Researcher: The target is a PBS lyase HEAT-like repeat protein from Nitrosopumilaceae.

Target sequence: MGMSATVIDEDRVREMPLQKRLEFCEPILKNERDESRRWDAVWLAGEIAEIAGPKEPIFDKVADLMVWILENDDNGVVKHEACFQIAARNMRKKIPNLVNSAFYDKSALVKHEAIESLGLMRAFEVENEIKVALNDPSPDVSETARFVLKRLERTRNITKEYVPSQIL

Starting minibinder sequence: MTRIERYQKIDFELQKLVRQLADAESSEEAEAVLSQIKALLPKAESRAKEYLKFLAKTLDDENRDKLLKLIESVGSKSARAEKEEEEE

Structure prediction before any mutation:
């Protein structure tokens, strides 16, 4: 019990080249039992994608890890944060995976964040899927769907003011 | 309460307040919600503040600018505190 997780020295990790950061983060995301350490690794991994940009192969590797978390992690907050990273880094290839989480995750926390993430990405192509969430029995999910749909409609004709990935 | 549980509680409350800000029907209502956000921000981790900046980008221009300014001013609170310490 006294061997519980050492706090990740994030400043040290951030000094590493991006490939080394990935090699550091991936085993934690897949094997660490302490959800706070997995949570820290989700954010460090997301930073790799932000720094590298969408043209670099490592960007897609990080995006695949976020989907791996959504498919394999049992902690709702860690999954919630993976949804956010998909949106924040504009990992558009993973929009289908967010839709899957919005429909089928057992956690209302994850479902609501998947829908929020689709909204942040302006995923108009799945607007009909988001509309289904208006009927979710959890108010956290249905209210998020309502807010996201309202926001999508308000921004439908705004091309210059809202480009999430370019503002970072 | 664990680190991740404290983060989740504050983050969830901030997200709800941003939705209320988006739905505000008067400037008085919007300012009341912004005041509640202001009260929570000192408790928010930097990760929750980063998420809030993304949510702010989806608001109308007025509320977005107000929220972003508010986030910046609370983040500058420690700089103000440091300046006050230097003057003592």

Modeller: All structures and outcomes here come from computation, not experiment.

Researcher: What is the expected binding outcome of I4F, Y7E and R19I together in the binder?

Modeller: Probably much weaker binding. No reliable complex emerges. Originally, I4 and Y7 in the first helix lie against target W39 and V77, Y7 hydrogen-bonds to target E81, and R19 rests on target F147. A glutamate beside E81 may be repelled, but no change is isolated.

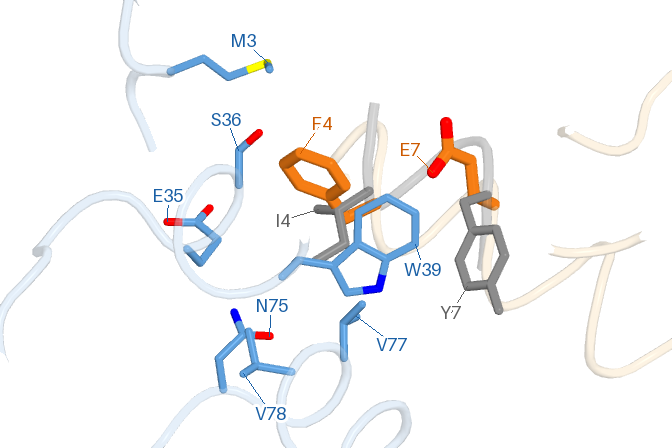
I4F and Y7E near target E35, W39 and V77, with old side chains gray, new ones orange and target residues blue. Dashes in these pictures mark polar contacts in a single prediction; the text counts only contacts that most of the models share.

Researcher: How's binding affected by D23W?

Modeller: Negatively, in the prediction. D23 forms salt bridges with target R146 and K150. Tryptophan leans on F147 and K150 instead, which apparently doesn't repay the lost charge pairing.

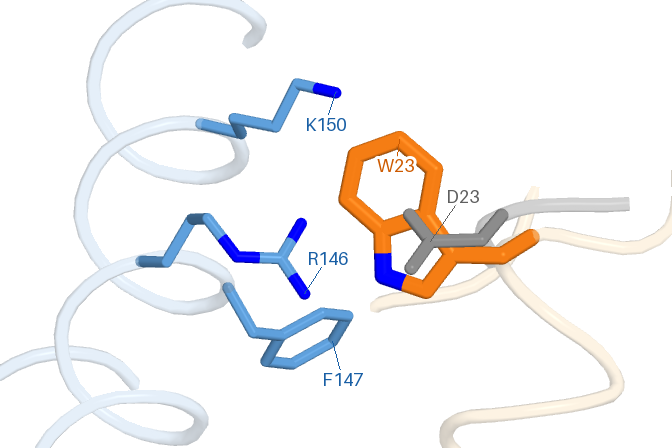
D23W beside target R146, F147 and K150.

Researcher: Is the Q8A variant an upgrade or a downgrade?

Modeller: Neither; a predicted sideways move. Alanine touches target V77 as glutamine does, so the amide seems dispensable. The starting design remains the current lead.

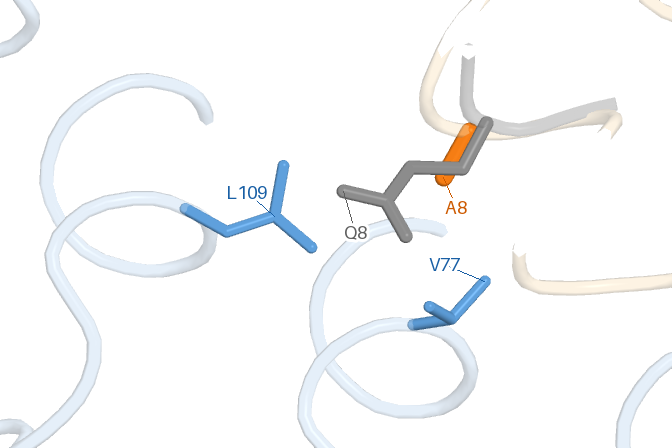
Q8A beside target V77 and L109.

Researcher: Does F54R leave affinity intact?

Modeller: Predicted affinity actually increases, and this becomes the current lead. In the third helix, F54 contacts target F84, A88 and L168. Arginine keeps the first two, presumably through its long hydrocarbon stem, but brings positive charge near target R89. These contacts don't explain the gain.

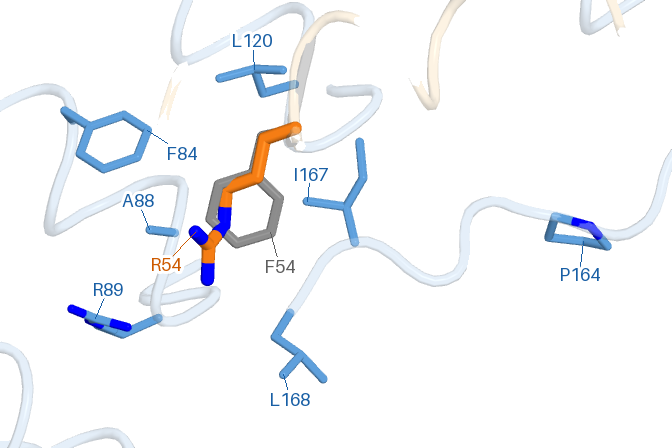
F54R among target F84, A88, R89 and L168.

Researcher: Are F12V, R19G and E50K together tolerated without loss of affinity?

Modeller: No, predicted affinity falls steeply. F12 covers target L109 and D140, whereas valine only grazes L109. Glycine at 19 nearly loses target F147, while lysine at 50 keeps glutamate's contact with target W43. The shrunken first-helix side chains are plausible causes, though untested separately.

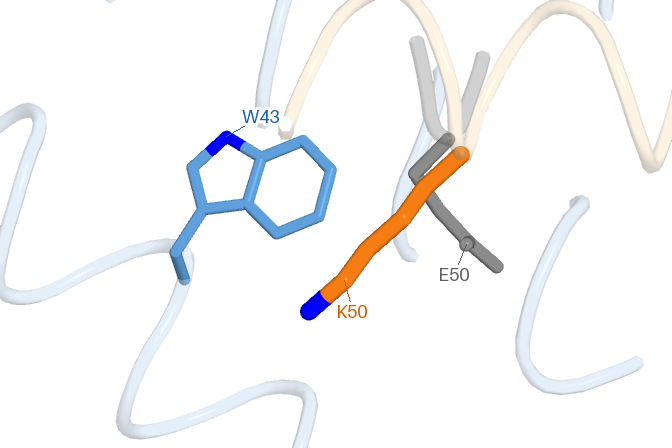
E50K beside target W43.

Researcher: What should we expect from R80K?

Modeller: Probably unchanged binding. Neither residue at this fifth-helix position holds a lasting target contact in this comparison. The current lead keeps arginine.

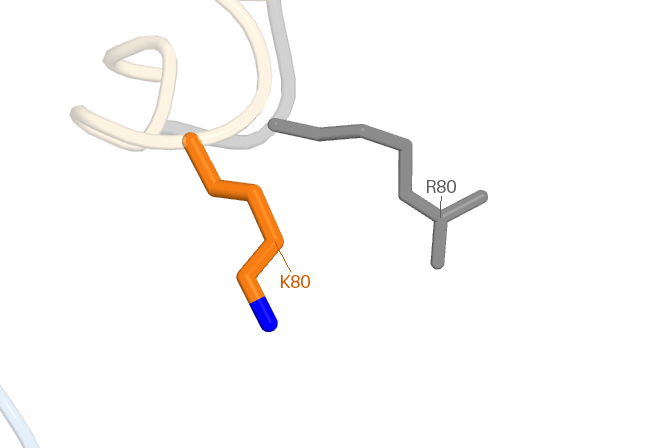
R80K, with the old binder overlaid on the new pose and no target residue close enough to draw.

Researcher: How does R54N affect binding?

Modeller: Negatively, by the model. Asparagine keeps target F84 but loses A88. It also removes the like charge near target R89, so reach seems to matter more here than avoiding that repulsion.

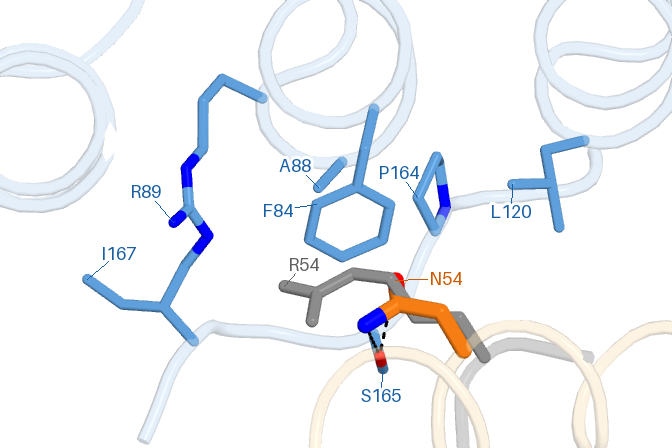
R54N near target F84, A88 and R89.

Researcher: Is R3H an upgrade or a downgrade?

Modeller: A large predicted downgrade. R3 lies against target V7 and W39 and forms a salt bridge with D40. Histidine, shorter and mostly neutral, merely brushes target S36 and W39. Losing both reach and charge likely accounts for the drop.

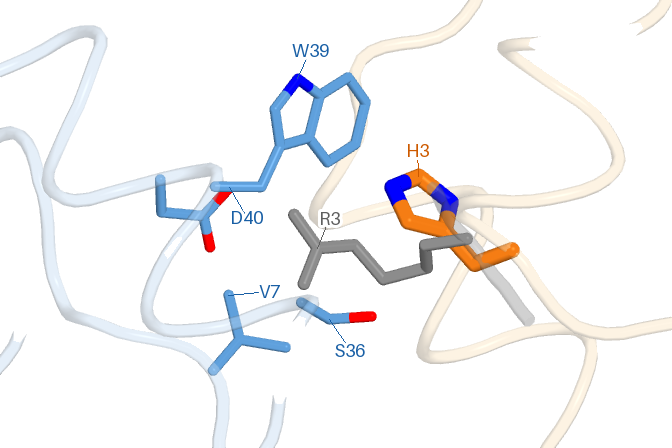
R3H near target V7, S36, W39 and D40.

Researcher: Does combining R3F, I4D and D61Q leave affinity intact?

Modeller: No, modelled affinity drops sharply, and the binder shifts. Phenylalanine keeps target W39 but cannot pair with D40. Aspartate at 4 hydrogen-bonds to target N75, yet gives up isoleucine's W39 contact and sits near negatively charged E35. Position 61 has no stable contact either way. Both first-helix changes could contribute.

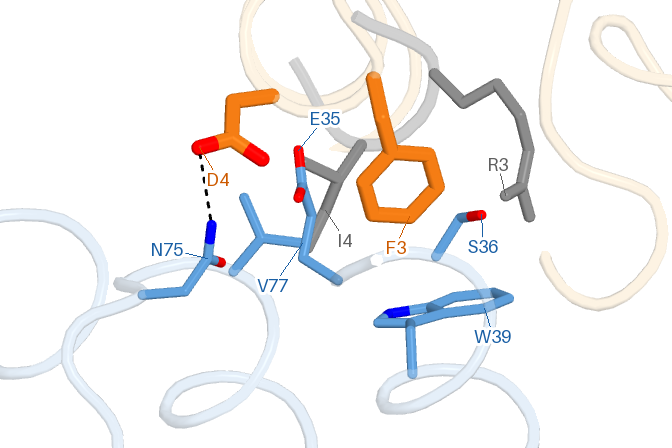
I4D and R3F near target E35, W39, N75 and V77, with the old binder overlaid on the new pose.

Researcher: Are I4V, A22T and E45L tolerated together?

Modeller: No, predicted affinity declines. Valine keeps target W39 and V77 and adds E35 and S36. Threonine adds target K150 to alanine's F147 contact, and leucine, in a loop, meets W39 more fully than glutamate. However, binder Y7 loses its hydrogen bond and contact with target E81, which may outweigh those additions.

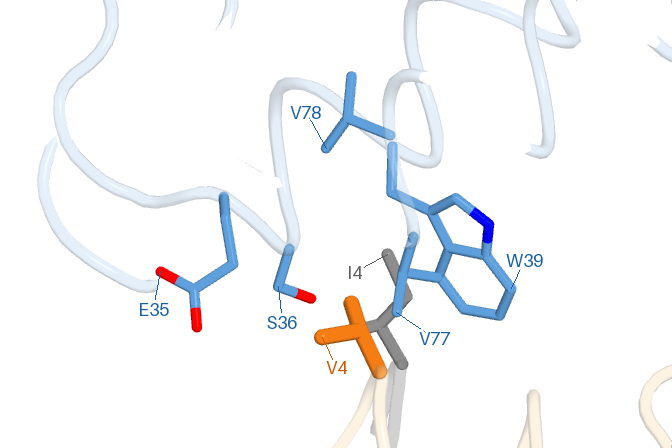
I4V among target E35, S36, W39 and V77.

Researcher: What is the expected outcome of K57Y?

Modeller: Probably unchanged binding. Lysine and tyrosine both rest against target I167, near the end of that chain, and the ring offers no evident advantage. The current lead keeps lysine.

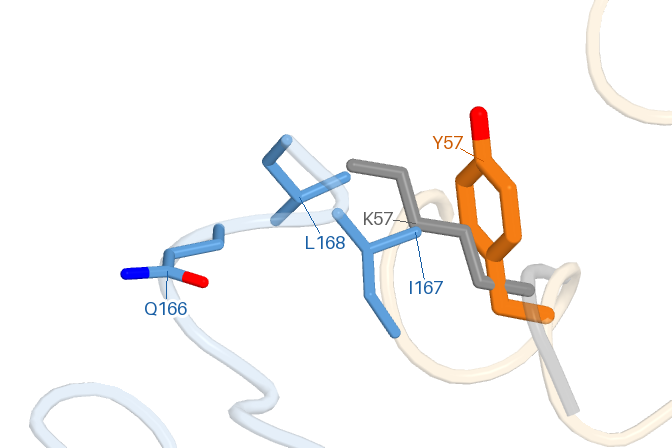
K57Y near target Q166, I167 and L168.

Researcher: How's binding affected by R3A, K57Y and E86M together?

Modeller: Negatively, as computed. Alanine loses all of R3's contacts, including the salt bridge to target D40. Tyrosine now leaves target I167, and position 86 stays out of steady contact. Since K57Y alone is neutral, R3A is the likeliest cause.

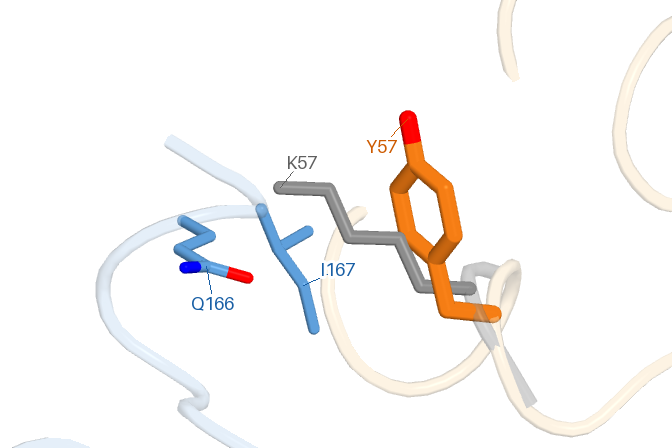
K57Y near target Q166 and I167.

Researcher: Is the variant with R19H, R47Y and D61P an upgrade or a downgrade?

Modeller: A predicted upgrade, and it becomes the current lead. Histidine keeps arginine's contact with target F147, adds T144 and hydrogen-bonds to E116. In the third helix, tyrosine trades salt bridges with target E10 and D40 for a hydrogen bond to D40, still lying against W39 and W43. Position 61 makes no steady contact before or after. Binder Y7 also gains a hydrogen bond to target H80. Rings with polar groups may suit these mixed aromatic and acidic patches, but the credit can't be divided.

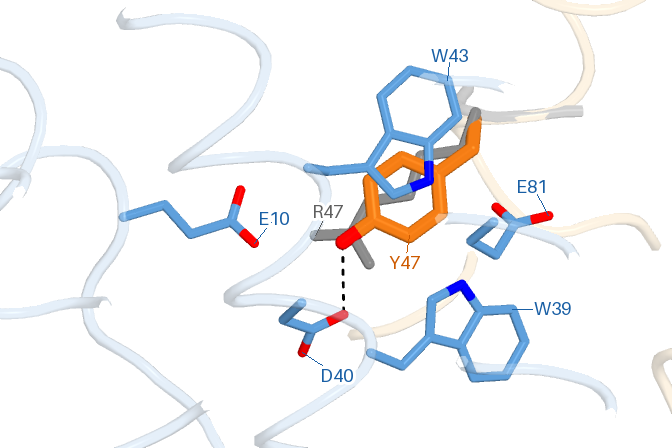
R47Y among target E10, W39, D40 and W43.

Researcher: Do H19I, Y47V and E84N together leave affinity intact?

Modeller: No, predicted affinity drops severely, with no dependable placement of the binder. Isoleucine and valine lack rings and cannot make the side-chain hydrogen bonds to target E116 and D40. Binder E84 has no regular contact to lose, so the other two changes are more suspect.

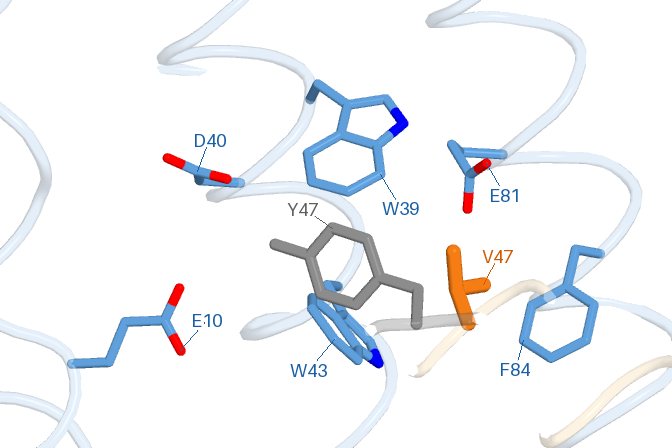
Y47V near target W39, D40 and W43.

Researcher: Is F12D tolerated?

Modeller: No, the predicted loss is large, and the model finds no convincing complex. F12 sits against target L109, H112 and D140. Aspartate removes that broad nonpolar surface and would probably be repelled by D140.

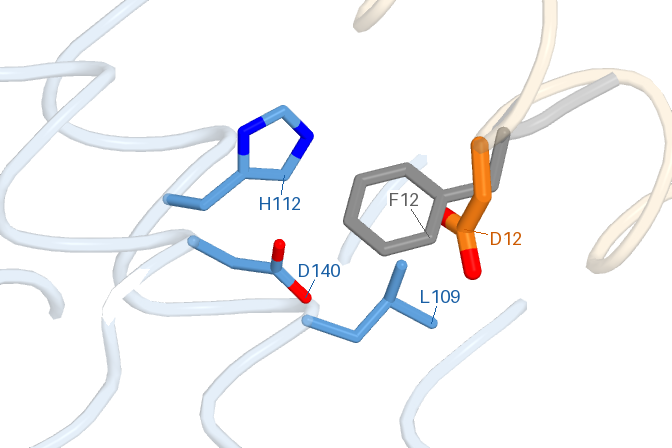
F12D near target L109, H112 and D140.

Researcher: What should we expect from F12L, R54A and K57N together?

Modeller: Probably diminished binding, with a shifted pose. Leucine keeps only target L109. In the current lead, R54 touches target F84, A88 and L168 and hydrogen-bonds to the A88 backbone; alanine contacts just F84 and L120. Asparagine at 57 leaves L168 and only skims target E161 to P164. Shorter side chains may fit poorly, though none is isolated here.

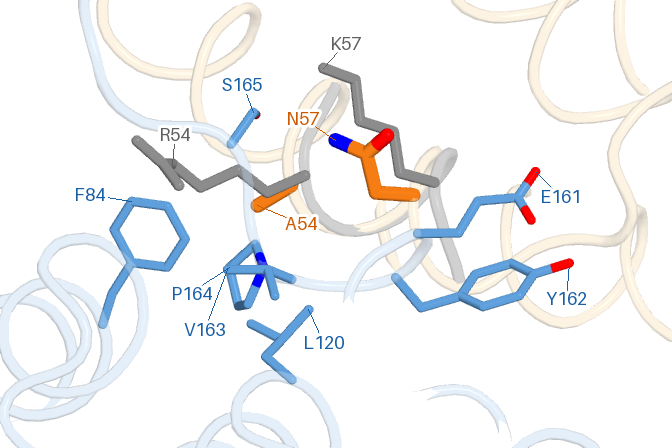
R54A and K57N near target F84, L120 and E161 to P164.

Researcher: How does E45Y affect binding?

Modeller: Very negatively, in the prediction. Both residues touch target W39 from the binder's loop. Elsewhere, binder Q15 loses its hydrogen bond to target H80, while binder K83 gains a salt bridge with target D40. These contacts don't account for so large a drop.

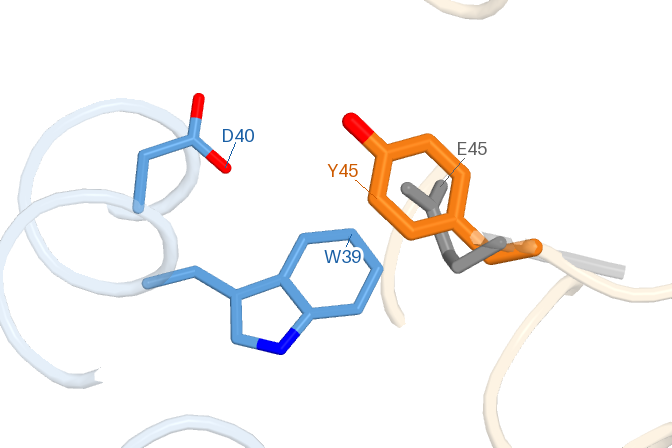
E45Y beside target W39 and D40.

Researcher: Which design is best overall?

Modeller: The one carrying F54R, R19H, R47Y and D61P. It is predicted to bind far better than the start, with a confidently modelled interface.

Final sequence: MTRIERYQKIDFELQKLVHQLADAESSEEAEAVLSQIKALLPKAESYAKEYLKRLAKTLDPENRDKLLKLIESVGSKSARAEKEEEEE

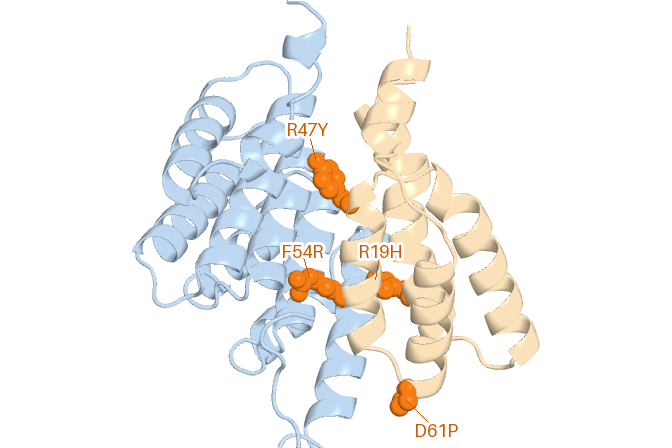
The final complex, with the target pale blue, the binder pale orange and side chains that differ from the start as orange spheres.

Researcher: What does this target want from a binder?

Modeller: The predictions favor two helices that combine broad nonpolar contact with well-placed polar groups. On the first, single changes support a long, positive residue at 3 for target W39 and D40, phenylalanine at 12 over L109 and H112, and an acid at 23 for R146 and K150. The best model also has I4 against target W39 and V77, with Y7 and Q15 hydrogen-bonding around H80.

On the third helix, arginine at 54 is preferred for the patch at target F84 and A88, while binder Y51 hydrogen-bonds to target E113. Rings that can hydrogen-bond, H19 and Y47, are favored as part of a combined change. Binder positions 8, 57 and 80 each tolerate the one substitution tried alone.

The predictions argue against shortening 3, 12 or 54, removing the charge at 23, putting tyrosine at 45, or placing acids beside the target's acidic residues. Extra contacts alone don't ensure better predicted binding.